Student: The target is an endodeoxyribonuclease: MSGLTIDMPLPPSVNNLFTNLKGGGRAKSAVYKAWIEEARWHVMIAWRNAGKPEWPAETPMRLDMRLGIEGRRRDCSNCVKAIEDLLVKNLPVPDDCWNDAGSWQRDETIPGLARVTIAALEQGGSG

The starting minibinder is: SLIELYDRLNWEEEGLKEVAKALEKEIAKRGDKKAAEYYEKGKKSDLEGKRHNFKEALLILILNE

Folding the sequences together gives this model.
């Protein structure tokens, strides 16, 4: 799959992703579980509307993110891991160790949304 | 359409009955075994589990259109 762009709700803050379990360990919070289900819908519908593209074998990925965080309420970088995890869980792409490139930036023109482009990282076909 | 149903649906008790009717109809029509699995799990679940499993069943049907 090359150049798939997905609009989804911003994830919860990193401090709200997990809750401590009685007896030790951590579990996904209710707010994080709710975001995962909602964001999964957006991811899968975008993939379907793009024609269910396949991913080339043994090909690294690039993730570019525009994050609709208004003002200085949250760190943009704190959204990145949750979005990456969501994408590799739900799309036919390689796992996180194949994510070789990316960018993120604040974009106040899309408040409350993350606009994410996932693409095969081109290694130079012509050289 | 199934996408419109998802977007308009009240995911409380009454809306979940509407989803269940739509799922049962489409699953029976298409014979989709994976969607049926999630539908049956949802039927046995509490309210939160119904939302989760019925949403997943609906997504499977949409993706297989």
């Amino acid at each position: 799959m090359s150049g798939l762009t997905i609009d989804m709700p911003l994830p919860p803050s990193v401090n709200n992703l997990f809750t401590n379990l009685k007896g030790g360990g951590r579990a996904k919070s209710a707010v994080y579980k709710a975001w995962i289900e909602e964001a999964r819908w957006h991811v899968m519908i975008a993939w379907r509307n793009a024609g269910k593209p396949e991913w080339p074998a043994e090909t690294p990925m690039r993730l570019d993110m525009r994050l609709g965080i208004e003002g200085r309420r949250r760190d943009c970088s704190n959204c990145v891991k949750a979005i990456e995890d969501l994408l590799v869980k739900n799309l036919p792409v390689p796992d996180d160790c194949w994510n070789d490139a990316g960018s993120w930036q604040r974009d106040e023109t899309i408040p409350g949304l993350a606009r994410v482009t996932i693409a095969a990282l081109e290694q130079g076909g012509s050289g | 359409s199934l996408i419109e149903l998802y977007d308009r649906l009240n995911w409380e008790e009454e809306g979940l009955k509407e989803v269940a009717k739509a799922l049962e109809k489409e699953i029976a029509k298409r014979g989709d075994k994976k969607a049926a699995e999630y539908y049956e799990k949802g039927k046995k679940s509490d309210l939160e589990g119904k939302r989760h499993n019925f949403k997943e069943a609906l997504l499977i049907l949409i993706l297989n259109e």

Tutor: Every structure and outcome here is a computer prediction, not a laboratory measurement.

Student: What happens with the binder swaps I62G and E65L?

Tutor: Predicted affinity is far lower. In the starting design, I62 in the binder's fourth helix rests against target W41 and R48, and the terminal E65 forms a salt bridge with that arginine. The mutant has no reliable placement, plausibly because glycine removes the packing side chain and leucine the charge.

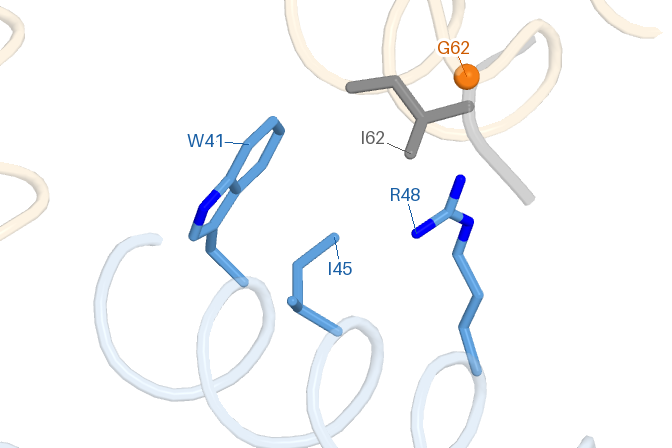
I62G is overlaid on the earlier pose near target W41, I45 and R48, with the old side chain gray, the new residue orange and target residues blue. Throughout, dashed lines are the polar contacts of just the one model drawn; a bond that most other predictions lack is treated as absent in the text.

Student: What about L59V, L63S and N64S?

Tutor: That mutant comes out far behind in the prediction. On the fourth helix, L59 lies against target R40, W41 and M44, L63 covers target M44 and R48, and N64 only grazes target K52. Smaller side chains probably leave this greasy patch poorly covered, though the new arrangement is uncertain.

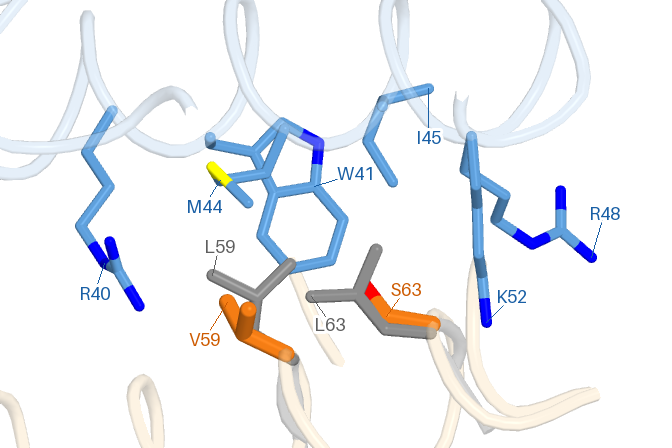
L59V and L63S are overlaid on the earlier pose beside target R40, W41, M44 and R48.

Student: And Y6R with I62V?

Tutor: This is a better predicted binder and becomes the reference, the design that further swaps build on. In the first helix, R6 keeps tyrosine's packing against target W41 and adds a salt bridge to target E38. V62 trades target W41 for I45 while holding R48, and binder I3 now meets W41. The added charge pair is a likely contributor, but neither swap is tested alone.

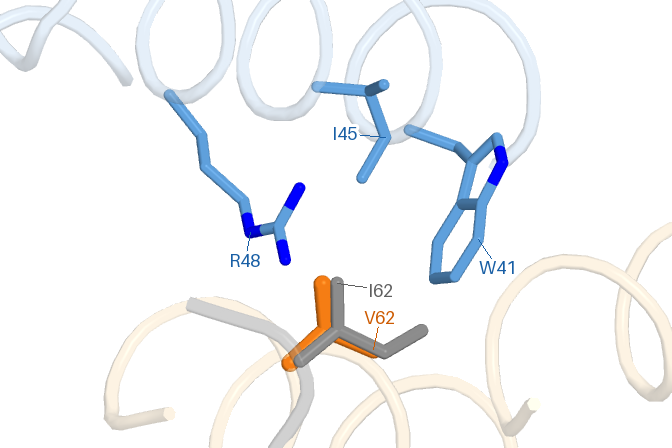
I62V is shown with target W41, I45 and R48.

Student: How do R6K, E56I and L58F fare?

Tutor: They are expected to hurt badly. Isoleucine cannot keep the salt bridge from E56, on the fourth helix, to target R40. Lysine lacks arginine's flat end for lying against target W41, and phenylalanine adds bulk where L58 only brushes that ring. With no dependable pose, any of these could be responsible.

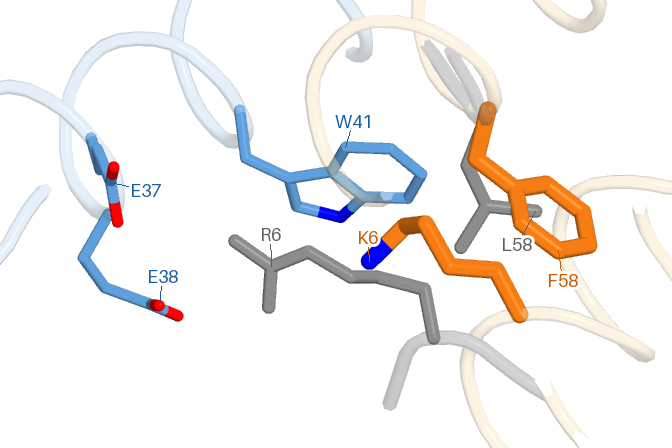
R6K and L58F are overlaid on the earlier pose near target E37, E38 and W41.

Student: What do L9F, H52S and L59M do?

Tutor: Predicted affinity is about unchanged, so the reference stays. Flexible, nonpolar methionine covers target R40, W41 and M44 as leucine does. Position 52, on the fourth helix, loses its hydrogen bond to target E37, and loop position 9 makes no lasting contact either way. Small packing shifts elsewhere may offset the loss.

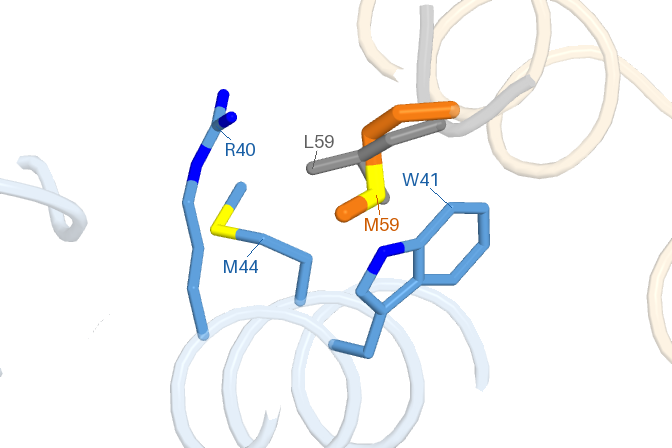
L59M is shown with target R40, W41 and M44.

Student: What about H52K, K55H and E56Y?

Tutor: The mutant is a much poorer predicted binder. In the reference, H52 hydrogen-bonds to target E37, K55 forms a salt bridge with it, and E56 pairs with target R40. Mostly neutral histidine and uncharged tyrosine would give up both charge pairs, which may be why no clear pose emerges.

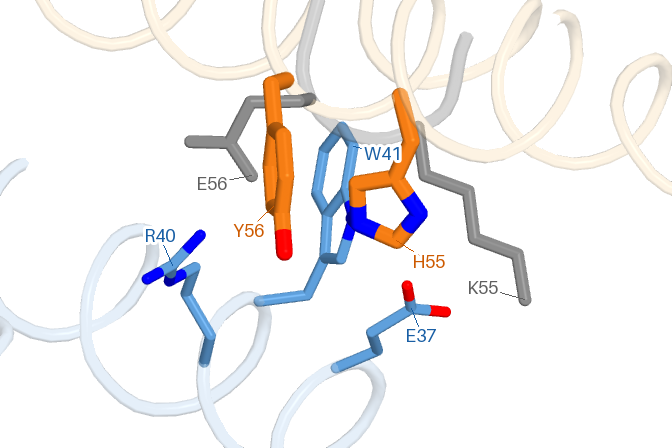
K55H and E56Y appear beside target E37, R40 and W41.

Student: And K55L with L58G?

Tutor: Predicted affinity falls steeply. L55 settles against target W41 instead of pairing with target E37, and the binder shifts. Its R6 loses target E38 and meets H42, while its I3 leaves target W41 and I45. The lost charge may unmoor the helix, and glycine may also loosen it.

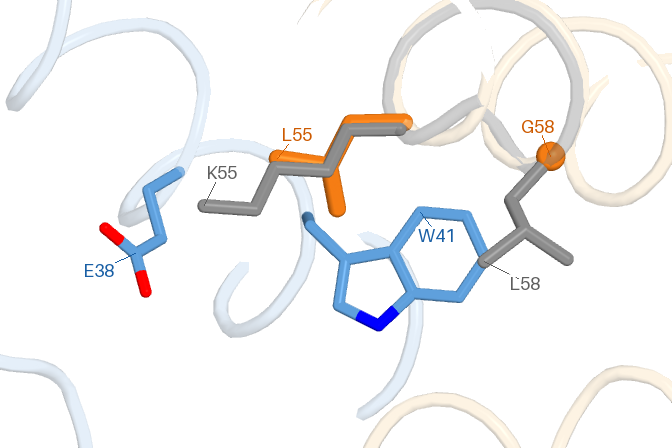
K55L and L58G appear near target E38 and W41, with the old binder overlaid on the new pose.

Student: How about H52K with E56D?

Tutor: It lands far behind in the prediction, without a trustworthy pose. Aspartate keeps the charge but is shorter, so it may not reach target R40, and lysine may not reproduce histidine's hydrogen bond to target E37. The two effects cannot be separated here.

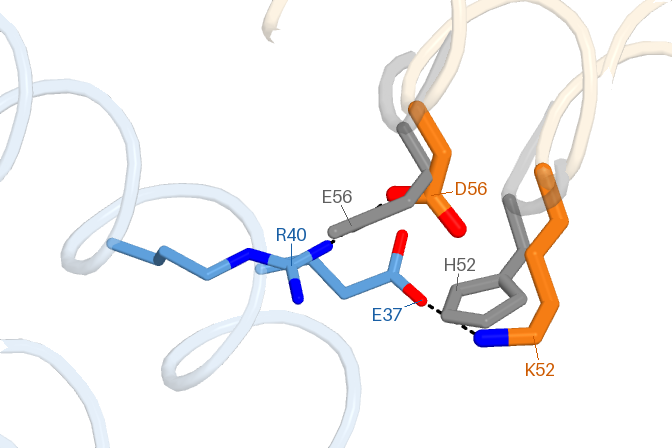
E56D and H52K are shown with target E37 and R40.

Student: What comes of D7E and L58T?

Tutor: Predicted affinity is higher, and this becomes the reference. Both old residues only skim target W41. Now E7, in the first helix, hydrogen-bonds to it and packs against it, and T58 touches it too, although binder I3 loses target I45. Glutamate's extra carbon plausibly brings its carboxylate within reach of the tryptophan's ring NH, but the gain belongs to the pair.

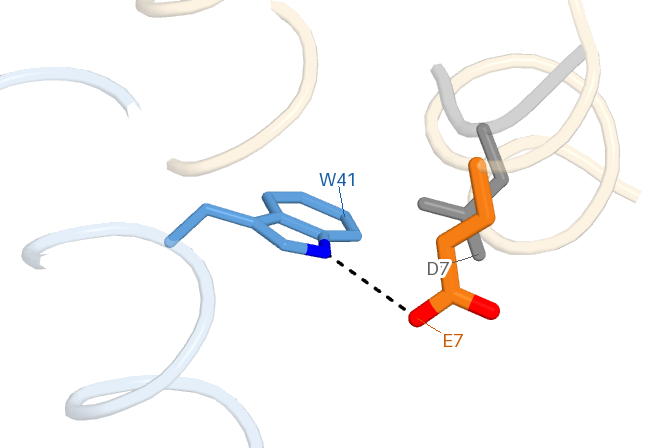
D7E is shown with target W41.

Student: What about R6V, E7L and K55E?

Tutor: These are expected to hurt greatly, and the binder's placement becomes uncertain. Valine cannot pair with target E38, and leucine's side chain cannot hydrogen-bond to target W41. Binder K55 bridges target E37 and E38 in this reference, so glutamate there probably turns attraction into repulsion.

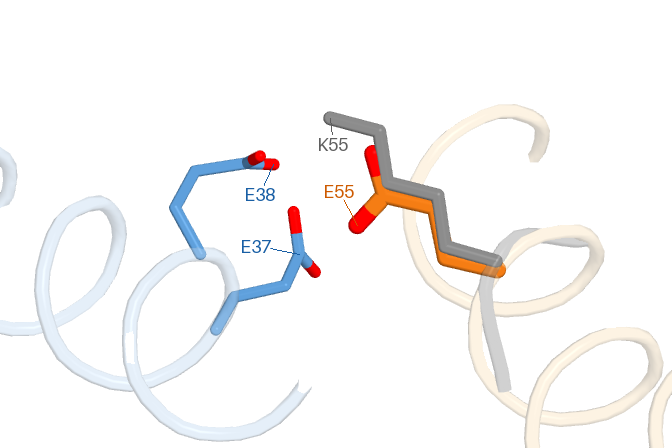
K55E is overlaid on the earlier pose beside target E37 and E38.

Student: And R6Y with E65Y?

Tutor: That makes a far poorer predicted binder. Y6 still lies against target W41 but has no salt bridge to E38, and Y65 hardly reaches target R48. Binder K55 also loses both its salt bridges. New packing, from I3 to target I45 and L63 to target W47, apparently cannot replace those charge pairs.

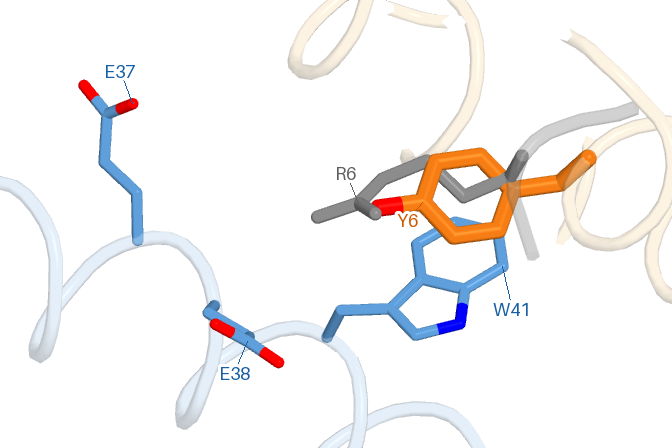
R6Y appears with target E37, E38 and W41.

Student: How do I3V, K55R and L59A turn out?

Tutor: Predicted affinity is much lower, with no settled pose. Alanine is probably too small to fill L59's place against target R40, W41 and M44. Valine also shortens a first-helix contact with W41, and arginine changes the shape of the charge facing target E37 and E38, so the cause may be shared.

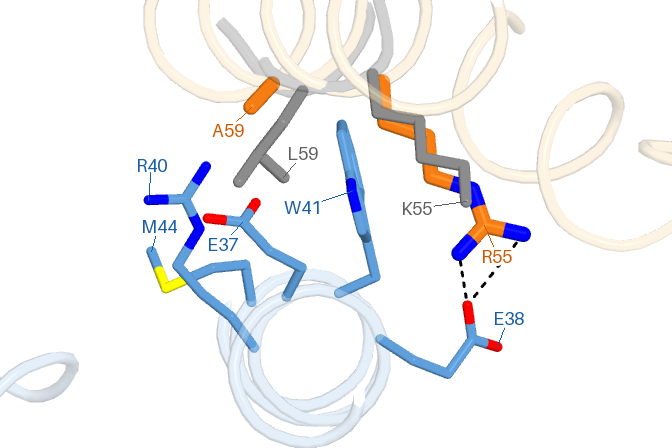
K55R and L59A are shown with target E37, E38, R40, W41 and M44.

Student: What about E7H and E65D?

Tutor: This mutant comes out behind in the prediction. H7 loses glutamate's hold on target W41, and D65 merely brushes target R48, suggesting that reach matters as well as charge. Binder I3 also leaves W41, and K55 loses its bridge to target E38.

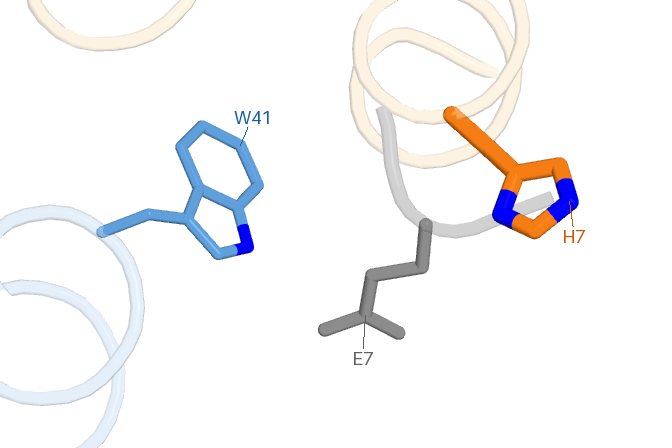
E7H appears beside target W41.

Student: And R6F with E7A?

Tutor: The pair is expected to hurt severely. It removes the groups that form the salt bridge to target E38 and the hydrogen bond to target W41. No convincing pose results, which suggests that nonpolar side chains alone cannot anchor the first helix.

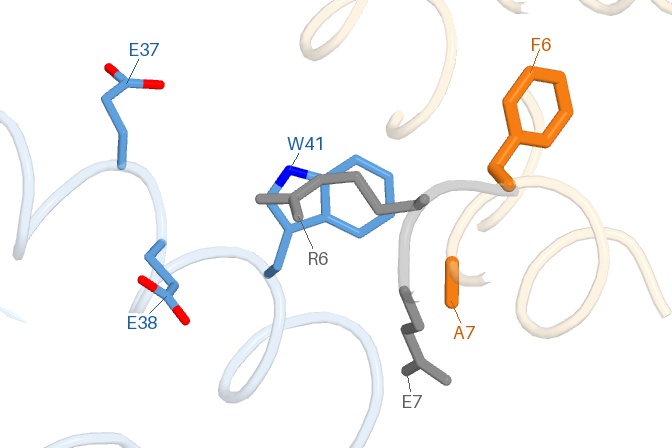
R6F and E7A are shown with target E37, E38 and W41.

Student: What happens with L59I and E65L?

Tutor: Predicted affinity drops sharply, and the pose is unresolved. Leucine at 65 cannot form the salt bridge to target R48. Isoleucine at 59 branches nearer the backbone than leucine and may fit target R40, W41 and M44 less well, though the lost charge could suffice.

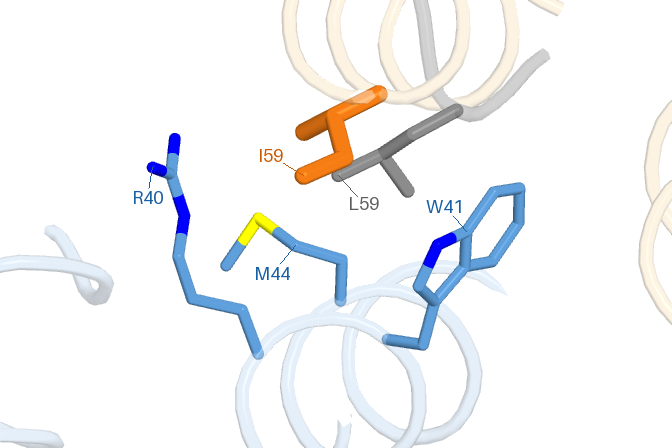
L59I appears with target R40, W41 and M44.

Student: How about H52S, T58L and V62I?

Tutor: It is a poorer predicted binder. S52 keeps a hydrogen bond to target E37, while L58, I62 and K55 all press on target W41, and I62 also reaches target I45. Binder I3 and E7, however, lose W41. Perhaps the bulkier fourth helix crowds the first away from that ring.

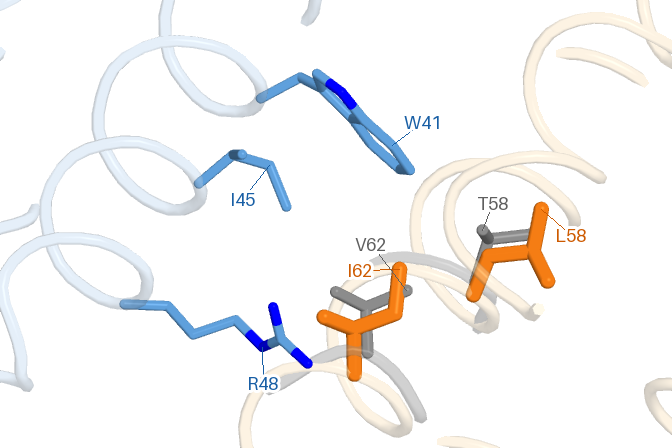
V62I and T58L are shown with target W41, I45 and R48.

Student: And E56L with E65D?

Tutor: The prediction puts it far behind, with no reliable placement. Leucine removes the charge that pairs with target R40, and aspartate shortens the side chain that reaches target R48. Weakening both ends of the contact strip together is a plausible cause.

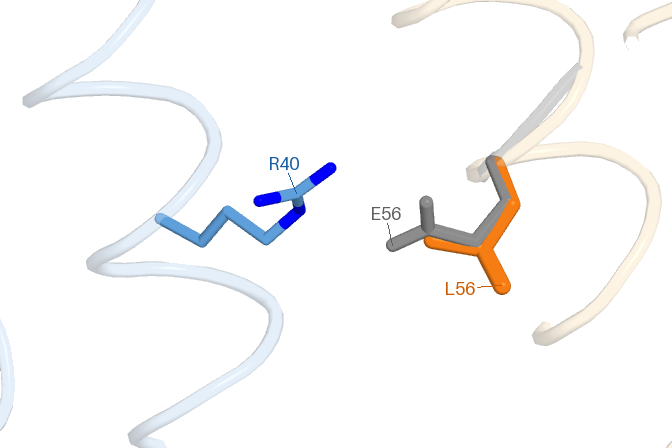
E56L is overlaid on the earlier pose beside target R40.

Student: What do R6F and H52S do?

Tutor: Predicted affinity is far lower. F6 makes no lasting contact where arginine holds target E38 and W41. Binder I3 and E7 stop packing against W41, and K55 loses its bridge to target E37. Since S52 keeps the hydrogen bond to E37, suspicion falls mainly on position 6.

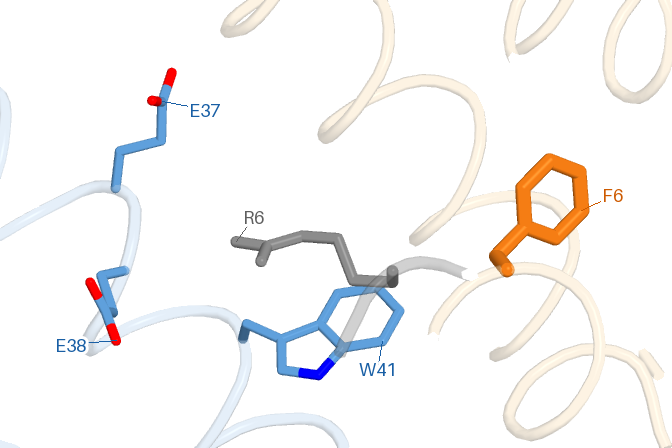
R6F appears beside target E37, E38 and W41.

Student: What about L9A, E12T and H52S?

Tutor: This mutant comes out ahead in the prediction and becomes the reference. Loop positions 9 and 12 have no lasting target contact before or after, S52 only grazes target E37 where histidine makes a hydrogen bond, and T58 stops packing against target W41. The contacts do not explain the gain.

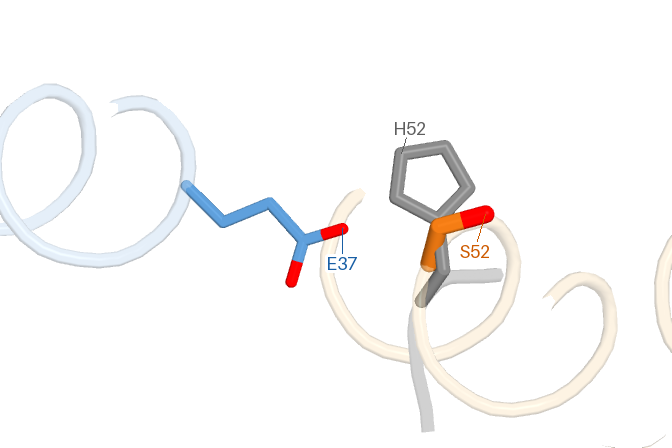
H52S is shown with target E37.

Student: Which design is best overall?

Tutor: That last reference, a far better predicted binder than the start, with a confidently modelled interface. It carries Y6R, D7E, L9A, E12T, H52S, L58T and I62V: SLIELRERANWTEEGLKEVAKALEKEIAKRGDKKAAEYYEKGKKSDLEGKRSNFKEATLILVLNE

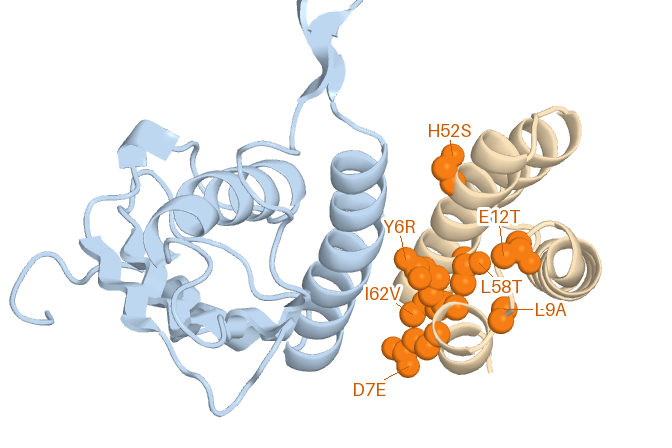
The final complex shows the target in pale blue and the binder in pale orange, with side chains that differ from the start as orange spheres.

Student: So what does this target want from a binder?

Tutor: The predictions favor a nonpolar center bordered by matched charges. Target W41 is the hub, surrounded by binder I3, R6, E7, L59 and V62, with E7 also supplying a hydrogen bond. Position 59 suits leucine and appears to tolerate methionine, while L63 covers target M44 and R48. Positive side chains at binder 6, 51 and 55 meet target E37 and E38, and glutamates at 56 and 65 reach target R40 and R48.

The predictions disfavor shrinking the central nonpolar residues to alanine, serine or glycine, replacing R6 or K55, and shortening or neutralizing those glutamates. Binder position 52 is more forgiving, accepting serine. Because the swaps come in groups, these preferences are inferred from recurring patterns.